Recognition of a cupin surface by a minibinder

A tryptophan on a loop of the target, a cupin type-2 domain-containing protein, presents its broad indole ring to a 77-residue minibinder. The surrounding surface mixes prolines and aliphatic side chains with charged groups.

Target sequence: MTSTAELTYDNSNLEEFTDSLVLTRDSRYEDWDTLNFQTKAGDQFARAQIRYVGSGATGNHDTDSRTIQSRGFTFSNMLLPAGAEGPEHTHNDVEEAFFVLEGEVDVSVHRGTDVVTRTLGYRDMIVVPAGVPRSLKNNTDKPALFCVIIGAQKPEIPTYPETSAMYGITRD

Starting binder: MLSEEEFERLAEIVREALREAEETGRDFEDVLRERGVSDEDAEMLAEPYKIYARYVPGSSLGYAKFIVRQYQKKRAQ

Structure prediction before any mutation:
Amino acid sequence: MTSTAELTYDNSNLEEFTDSLVLTRDSRYEDWDTLNFQTKAGDQFARAQIRYVGSGATGNHDTDSRTIQSRGFTFSNMLLPAGAEGPEHTHNDVEEAFFVLEGEVDVSVHRGTDVVTRTLGYRDMIVVPAGVPRSLKNNTDKPALFCVIIGAQKPEIPTYPETSAMYGITRD
Amino acid sequence: MLSEEEFERLAEIVREALREAEETGRDFEDVLRERGVSDEDAEMLAEPYKIYARYVPGSSLGYAKFIVRQYQKKRAQ
């Protein structure tokens, strides 16, 4: 689908306007590439984003014609393969929530080398405050799928503390 | 372990096979064989496809590379 002129509630055909608000699962795609730079630190960091609203904290905010833009949040699914990880990182400007749809995800909260881990399963959620380092791991032999919600339209790119595998790794 | 050139070549073969399977409804493993992939390699490449295809309804290069990485892990055991 290609972008068209912006539809508005007041001046557009109501059916067309309503259709512009709806994204179906079949219209989504799996983006393995935006976070691929993280695989410089290991293949375990390969995972897919499936974006619905905005682009997450990726720096690609205005270039993704397949998503709906929101002034208040971003929303995606993350496919985290068996044994895969999300590296330790910090969102300094926003809250981030994970809500599990399928499988299990171990979410770790970090303070330096002190780590507390909790396993989230079906319909479990964590809300991570701004400034709190976190990491993810699928410690199972099955895929995990979860929603990722970030509380801003254009979240800043995350930072990586010295304890992170990503420390010193640059984006492409 | 594949060299970088071998990895890239196999990833493109996998990407093309994913595209053909998606477009035609043909079995991904069979398409790989028709594109010159040995029976043993086609079977190993198809394993991650069988697990992940319902989550990944496409043929992106990133997905193809993920499949090849899984193949490399299995091959190395």

The tryptophan is target W32, and the binder faces this region with its third helix, its fourth helix and the loop between them. All structures and effects on binding are computed, not measured, and may be mistaken. Each mutant is made from and compared with the parent sequence, meaning the best design so far.

1. The swap is M to I at position 44, on the binder's third helix, where the methionine has no lasting contact with the target. The modelled interface is essentially unchanged, and the parent sequence stays. Isoleucine makes no stable contact either, which probably explains the indifference.

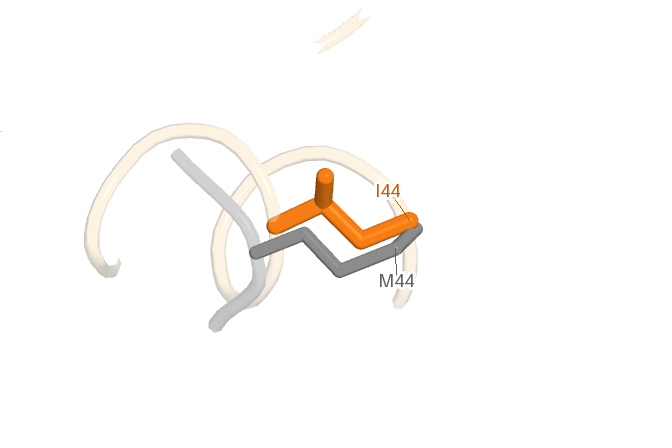
M to I at position 44, with the old side chain gray and the new one orange; target residues, otherwise blue, are too distant to be drawn. Each close-up shows one of several predicted models, with close polar atoms joined by dashes; a bond that most other predictions lack is treated as absent in the text.

2. In the binder's loop, P to A at position 57 replaces a ring that rests against target E30. Predicted binding is about the same, and proline is retained. The mutant cannot be placed reliably on the target, so the suggestion that this ring is dispensable remains tentative.

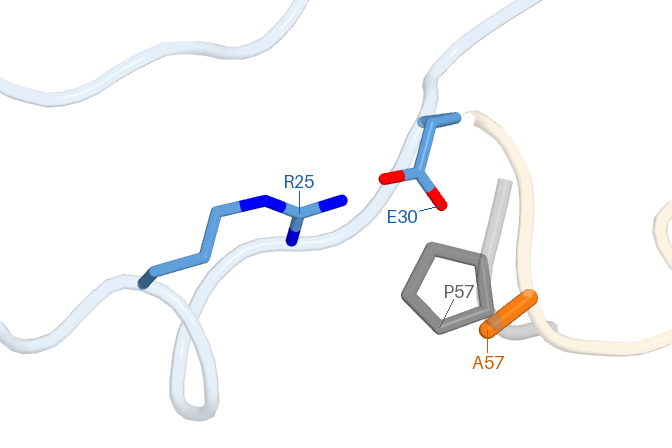
P to A at position 57, with target R25 and E30.

3. This mutant combines Y to F at position 52, V to L at 56 and P to N at 57. Binder Y52 lies against target L79, P81 and P143 and hydrogen-bonds to the A82 backbone, while the other two touch target E30. The mutant is less likely to bind, by the model, and is set aside. Its placement is uncertain. Phenylalanine lacks the hydroxyl needed for the bond to A82, but the loop swaps may also contribute.

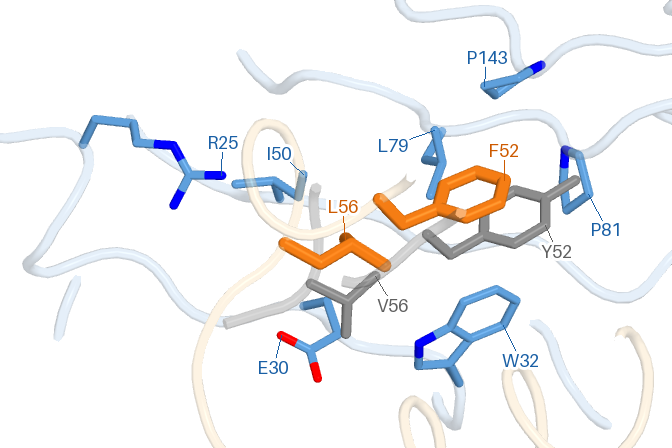
Y to F at position 52 and V to L at 56, with target E30, L79, P81 and P143.

4. The swaps are I to K at position 51, Y to I at 52 and Y to M at 55. All three original residues touch target P143, and binder Y55 also meets target L79 and L145 and hydrogen-bonds to E102. The modelled interface deteriorates, so the parent sequence stands. No dependable arrangement emerges; removing two rings and adding a charge plausibly suits this largely nonpolar patch poorly.

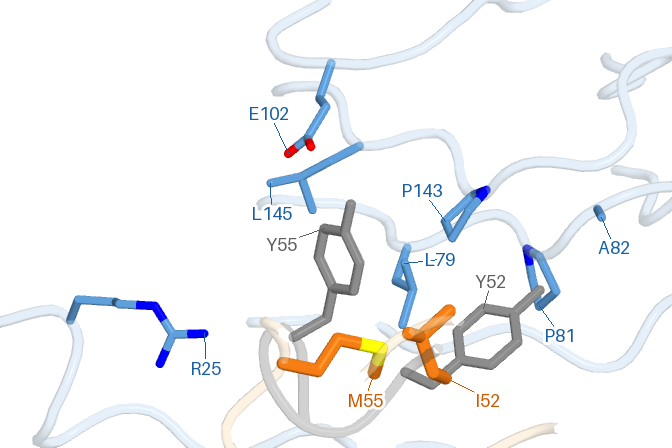
Y to M at position 55 and Y to I at 52, overlaid on the parent's pose beside target L79, P81, E102 and P143.

5. On the fourth helix, L to E at position 61 replaces a leucine with no persistent target partner. The swap is predicted to improve binding greatly and enters the parent sequence. The glutamate only grazes target D33, but the binder shifts. Its Y55 leaves target L79 and P143, gives up the hydrogen bond to E102 and settles against R25 and R28, while the backbone of binder R54 gains a bond to target E30. Contact between two acids hardly explains the benefit, which may instead come from the repositioning.

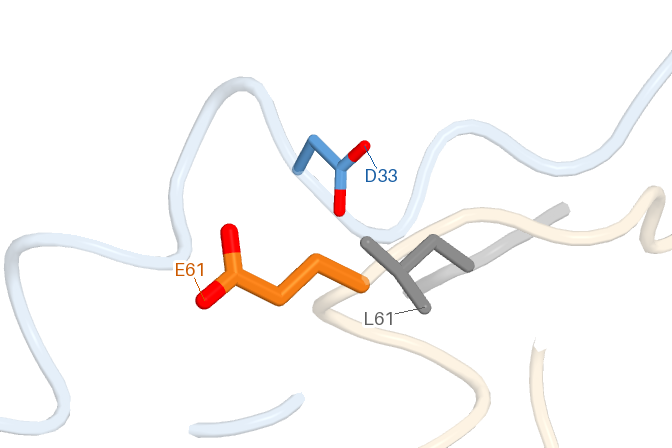
L to E at position 61, with target D33.

6. The loop receives R to Y at position 54, Y to N at 55 and S to N at 60. Binder R54 forms a salt bridge with target E102, and binder S60 hydrogen-bonds to target D33. Binder Y55 lies among target R25, R28, Y29, E30, I50 and L145 and bonds to N77. The combination is predicted to impair binding and is dropped. The new Y54 hydrogen-bonds to target E102, N55 stays by target R28, Y29 and I50, and N60 reaches target W32. Although fresh contacts form, they may not repay the loss of a charge pair and of nonpolar bulk at 55.

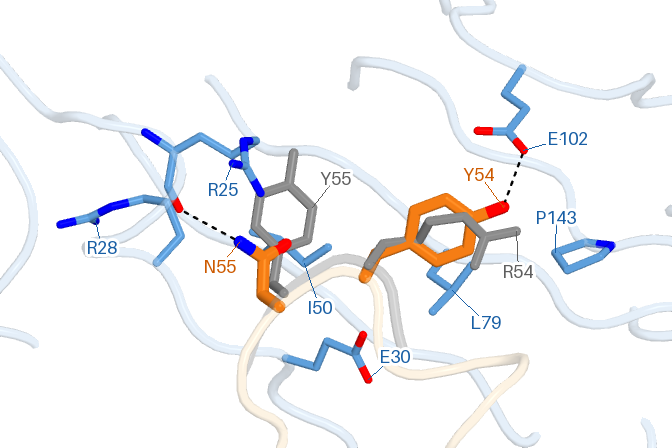
Y to N at position 55 and R to Y at 54, with target R25, R28, I50 and E102.

7. A single swap, Y to I at position 55, replaces the ring that spans target R25, I50 and L145 and bonds to N77. The modelled interface deteriorates sharply, and tyrosine stays. No reliable pose is found. In this parent sequence, the reach or the hydroxyl of tyrosine appears to matter.

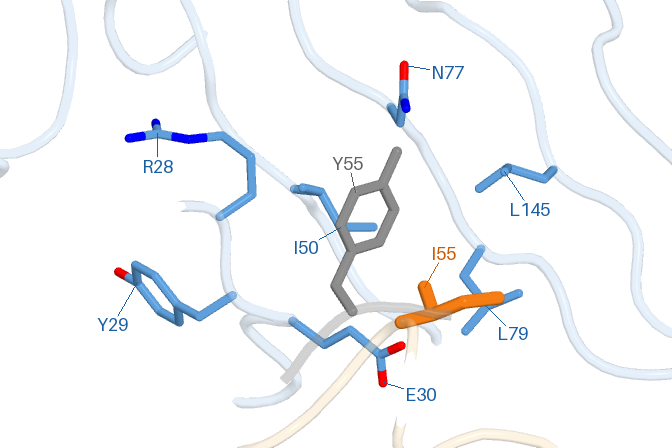
Y to I at position 55, overlaid on the parent's pose beside target R28, I50, N77 and L145.

8. Here V to P at position 56 accompanies P to N at 57 and F to V at 66. The valine touches target Y29 and pairs backbone to backbone with E30, the proline brushes E30 and W32, and the phenylalanine lies against W32 and P81. By the model, this mutant is far less likely to bind, and it is discarded. Its contacts are unresolved. Either a reshaped loop or the missing ring beside target W32 could be responsible.

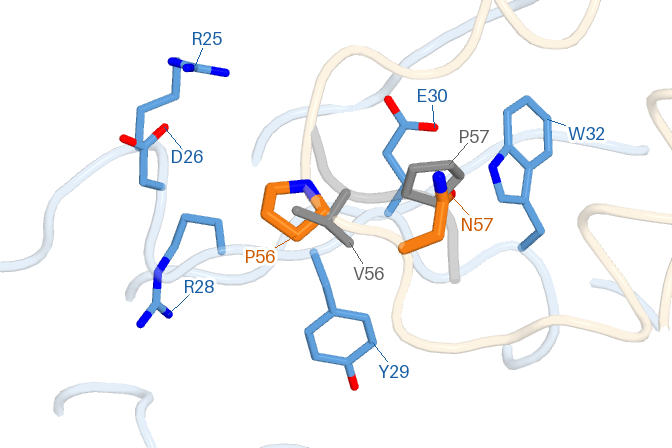
V to P at position 56 and P to N at 57, with target Y29, E30 and W32.

9. The swaps R to M at position 54, V to L at 56 and F to S at 66 alter the partners of target E102, Y29 and W32, respectively. They are predicted to impair binding severely, and none is kept. The binder finds no convincing position. Methionine cannot form the salt bridge and serine offers little nonpolar surface, though their effects cannot be separated.

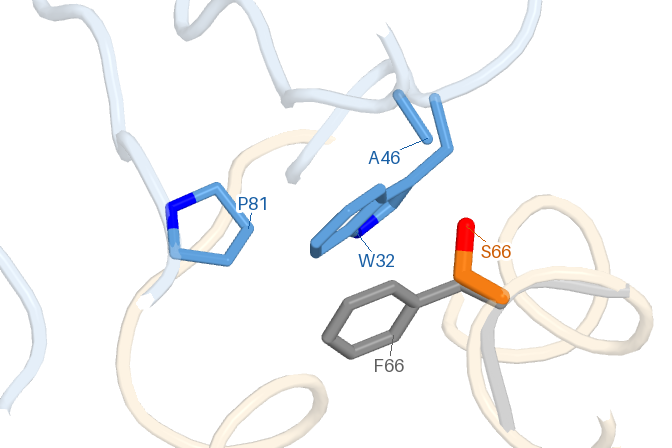
F to S at position 66, overlaid on the parent's pose beside target W32, A46 and P81.

10. With Y to V at position 55, the tyrosine that extends to target N77 and L145 is again replaced alone. The mutant is less likely to bind, by the model, and the parent sequence holds. Valine preserves the contacts with target R25, R28, Y29, E30 and I50 but loses N77 and L145. As with isoleucine, a shorter side chain without a hydroxyl seems insufficient in this setting.

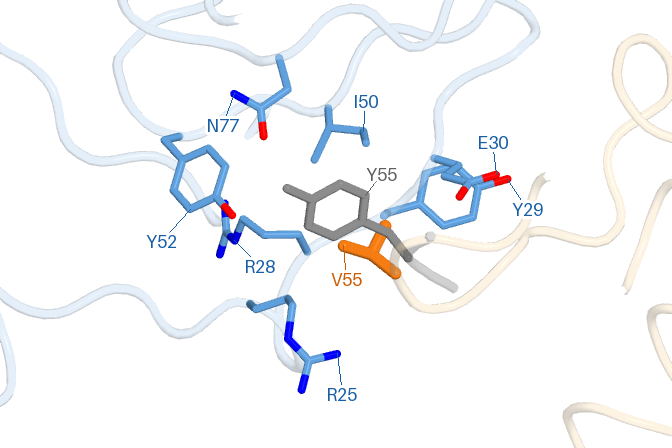
Y to V at position 55, with target R25, R28, Y29, I50 and N77.

11. This mutant carries R to Y at position 54, Y to K at 55 and G to M at 62. The arginine pairs with target E102, the tyrosine adjoins target R25 and R28, and the glycine backbone bonds to target D33. The modelled interface deteriorates markedly, and the mutant is dropped. Without a trustworthy pose, the reasons are conjecture: lysine may repel the target arginines, and methionine may crowd a close backbone approach.

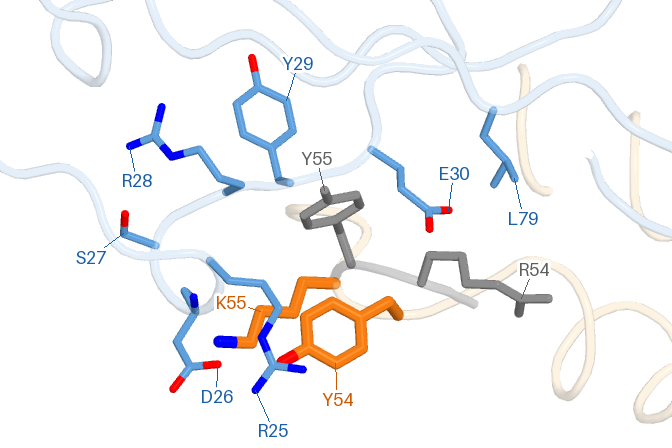
Y to K at position 55 and R to Y at 54, overlaid on the parent's pose beside target R25, R28, E30 and L79.

12. The swaps are Y to I at position 55, Y to F at 63 and K to E at 65. Binder Y55 lies between target R25 and L145, binder Y63 rests on target W32, and the lysine has no regular partner. The mutant is more likely to bind, by the model, and becomes the parent sequence. Its I55 meets target R25, R28 and I50, F63 stays on W32, and E65 gains a hydrogen bond to target N36. Binder Y52 now also touches W32, while binder S60 loses its bond to target D33. Because the isoleucine swap alone is unfavorable, one or both helix swaps presumably compensate for it or change what position 55 needs.

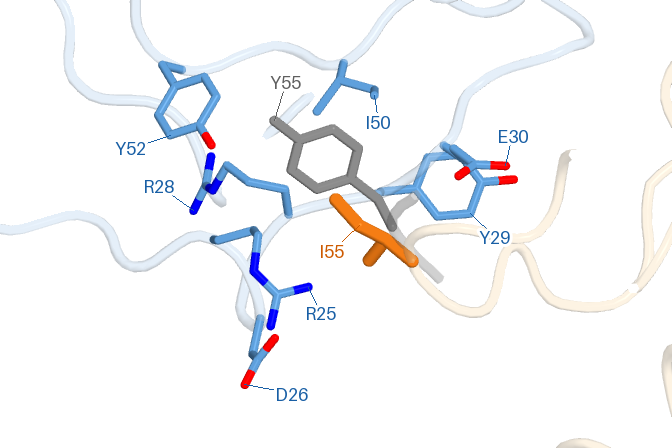
Y to I at position 55, with target R25, R28, E30 and I50.

13. Next, M to L at position 44 joins two reversions, I to Y at 55 and F to Y at 63. The methionine lacks a stable contact, the isoleucine touches target R25, R28 and I50, and the phenylalanine meets W32. The set is predicted to impair binding greatly and is not adopted. No secure pose is available to explain this. Since position 44 tolerates isoleucine in mutant 1, the likelier inference is that one or both tyrosines fit poorly once binder E65 is present.

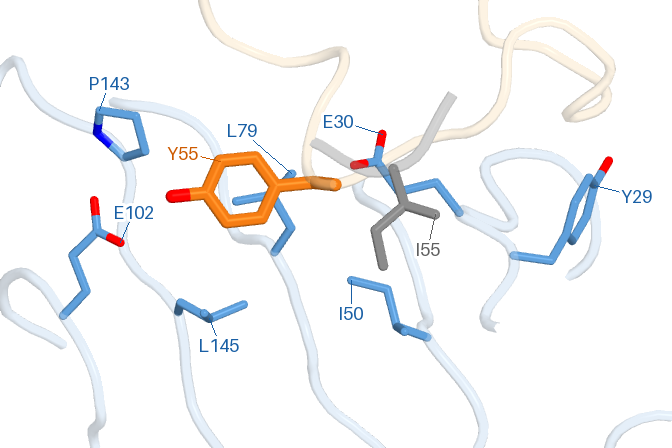
I to Y at position 55, overlaid on the parent's pose beside target Y29, I50, L79 and L145.

14. The swap V to P at position 56 replaces a valine that, in this parent sequence, has no consistent target contact. The modelled interface improves, and proline is carried forward. It only skims target Y29 and E30, but binder S60 regains its bond to target D33. Proline restricts backbone rotation and may hold the loop in a suitable shape. Its different fate in mutant 8 could reflect the accompanying swaps or the earlier parent sequence.

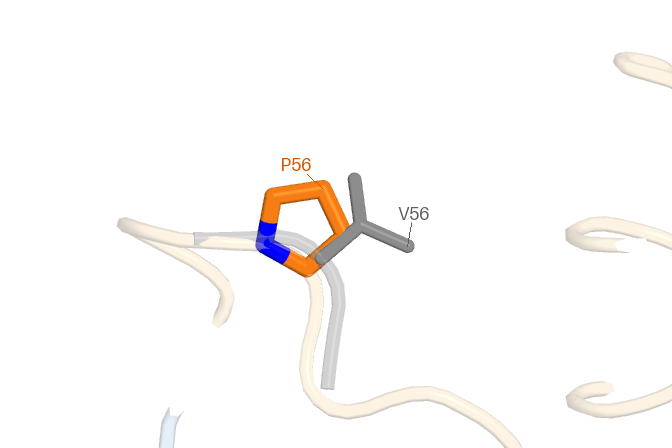
V to P at position 56, with no target residue near enough to be drawn.

15. The fourth helix receives E to D at position 61, F to L at 63 and F to D at 66. The glutamate lightly contacts target D33, both rings lie against W32, and binder F66 also meets target P81. By the model, binding becomes much less likely, and the parent sequence is kept. The mutant's placement is unclear. Losing both rings and setting a carboxylate beside nonpolar groups is a plausible cause.

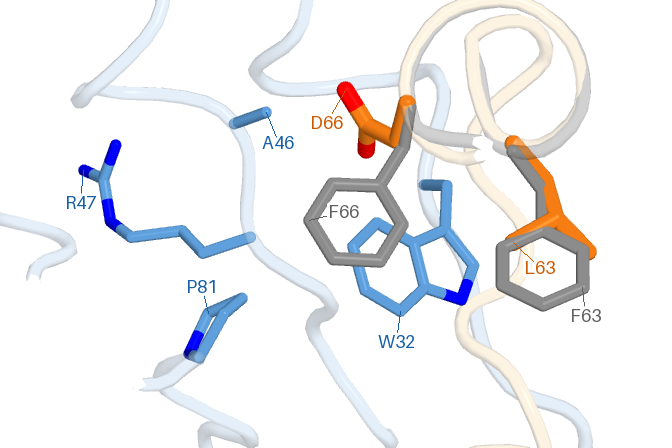
F to D at position 66 and F to L at 63, overlaid on the parent's pose beside target W32, A46 and P81.

16. This mutant has Y to F at position 52, P to A at 56 and F to H at 63. Both original aromatic residues touch target W32, the tyrosine also bonds to A82, and the proline lies at the edge of Y29 and E30. The modelled interface deteriorates steeply, and the swaps are discarded. No pose is well defined. A missing hydroxyl, a looser loop and a more polar ring could each play a part.

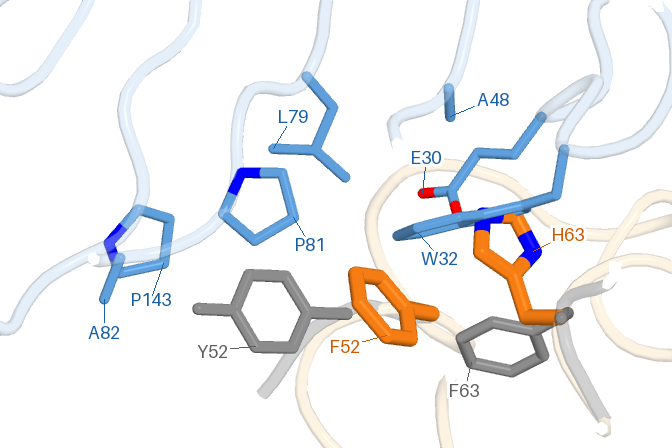
Y to F at position 52 and F to H at 63, overlaid on the parent's pose beside target W32, P81 and A82.

17. The swaps E to R at position 61, F to Y at 63 and F to I at 66 change the acid near target D33 and both phenylalanines on W32. They are predicted to impair binding heavily, leaving the parent sequence in place. New contacts cannot be assigned. Isoleucine may cover W32 and P81 less well than a flat ring, although the charge reversal and added hydroxyl are also suspects.

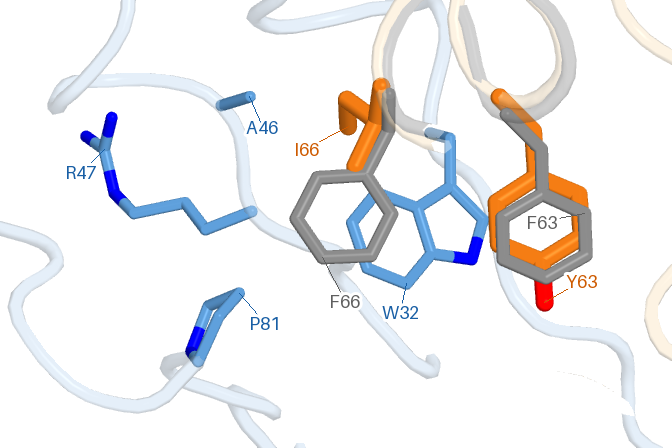
F to I at position 66 and F to Y at 63, overlaid on the parent's pose beside target W32, A46 and P81.

The best design overall is mutant 14, which carries I55, P56, E61, F63 and E65. Its interface is confidently modelled, and it is predicted to be far more likely to bind than the starting binder.

Final binder: MLSEEEFERLAEIVREALREAEETGRDFEDVLRERGVSDEDAEMLAEPYKIYARIPPGSSEGFAEFIVRQYQKKRAQ

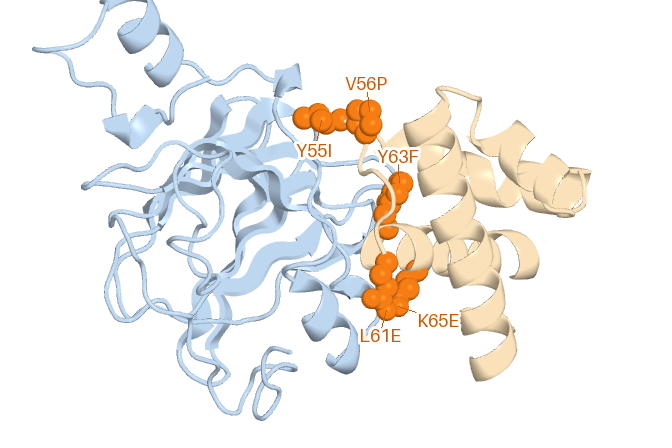
The whole final complex, with the target pale blue, the binder pale orange and side chains that differ from the start as orange spheres.

The predictions favor a binder that surrounds target W32 with aromatic rings: phenylalanines at 63 and 66, and a tyrosine at 52 that also covers target L79, P81 and P143 and bonds to the A82 backbone. Binder I51 extends this nonpolar contact at P143. Polar partners complete the interface, with binder R54 and R69 forming salt bridges to target E102 and D43, binder E65 bonding to target N36, and binder S60 and the G62 backbone bonding to target D33.

Glutamate at 61 and proline at 56 are also favored, apparently through their influence on pose and loop shape. Position 55 calls for a side chain with substantial nonpolar surface against target R25, R28 and I50, and the choice depends on context: tyrosine alongside binder Y63 and K65, isoleucine alongside F63 and E65. The predictions disfavor combinations that remove the ring at 66, the hydroxyl at 52 or the positive charge at 54, although none of these losses is examined alone.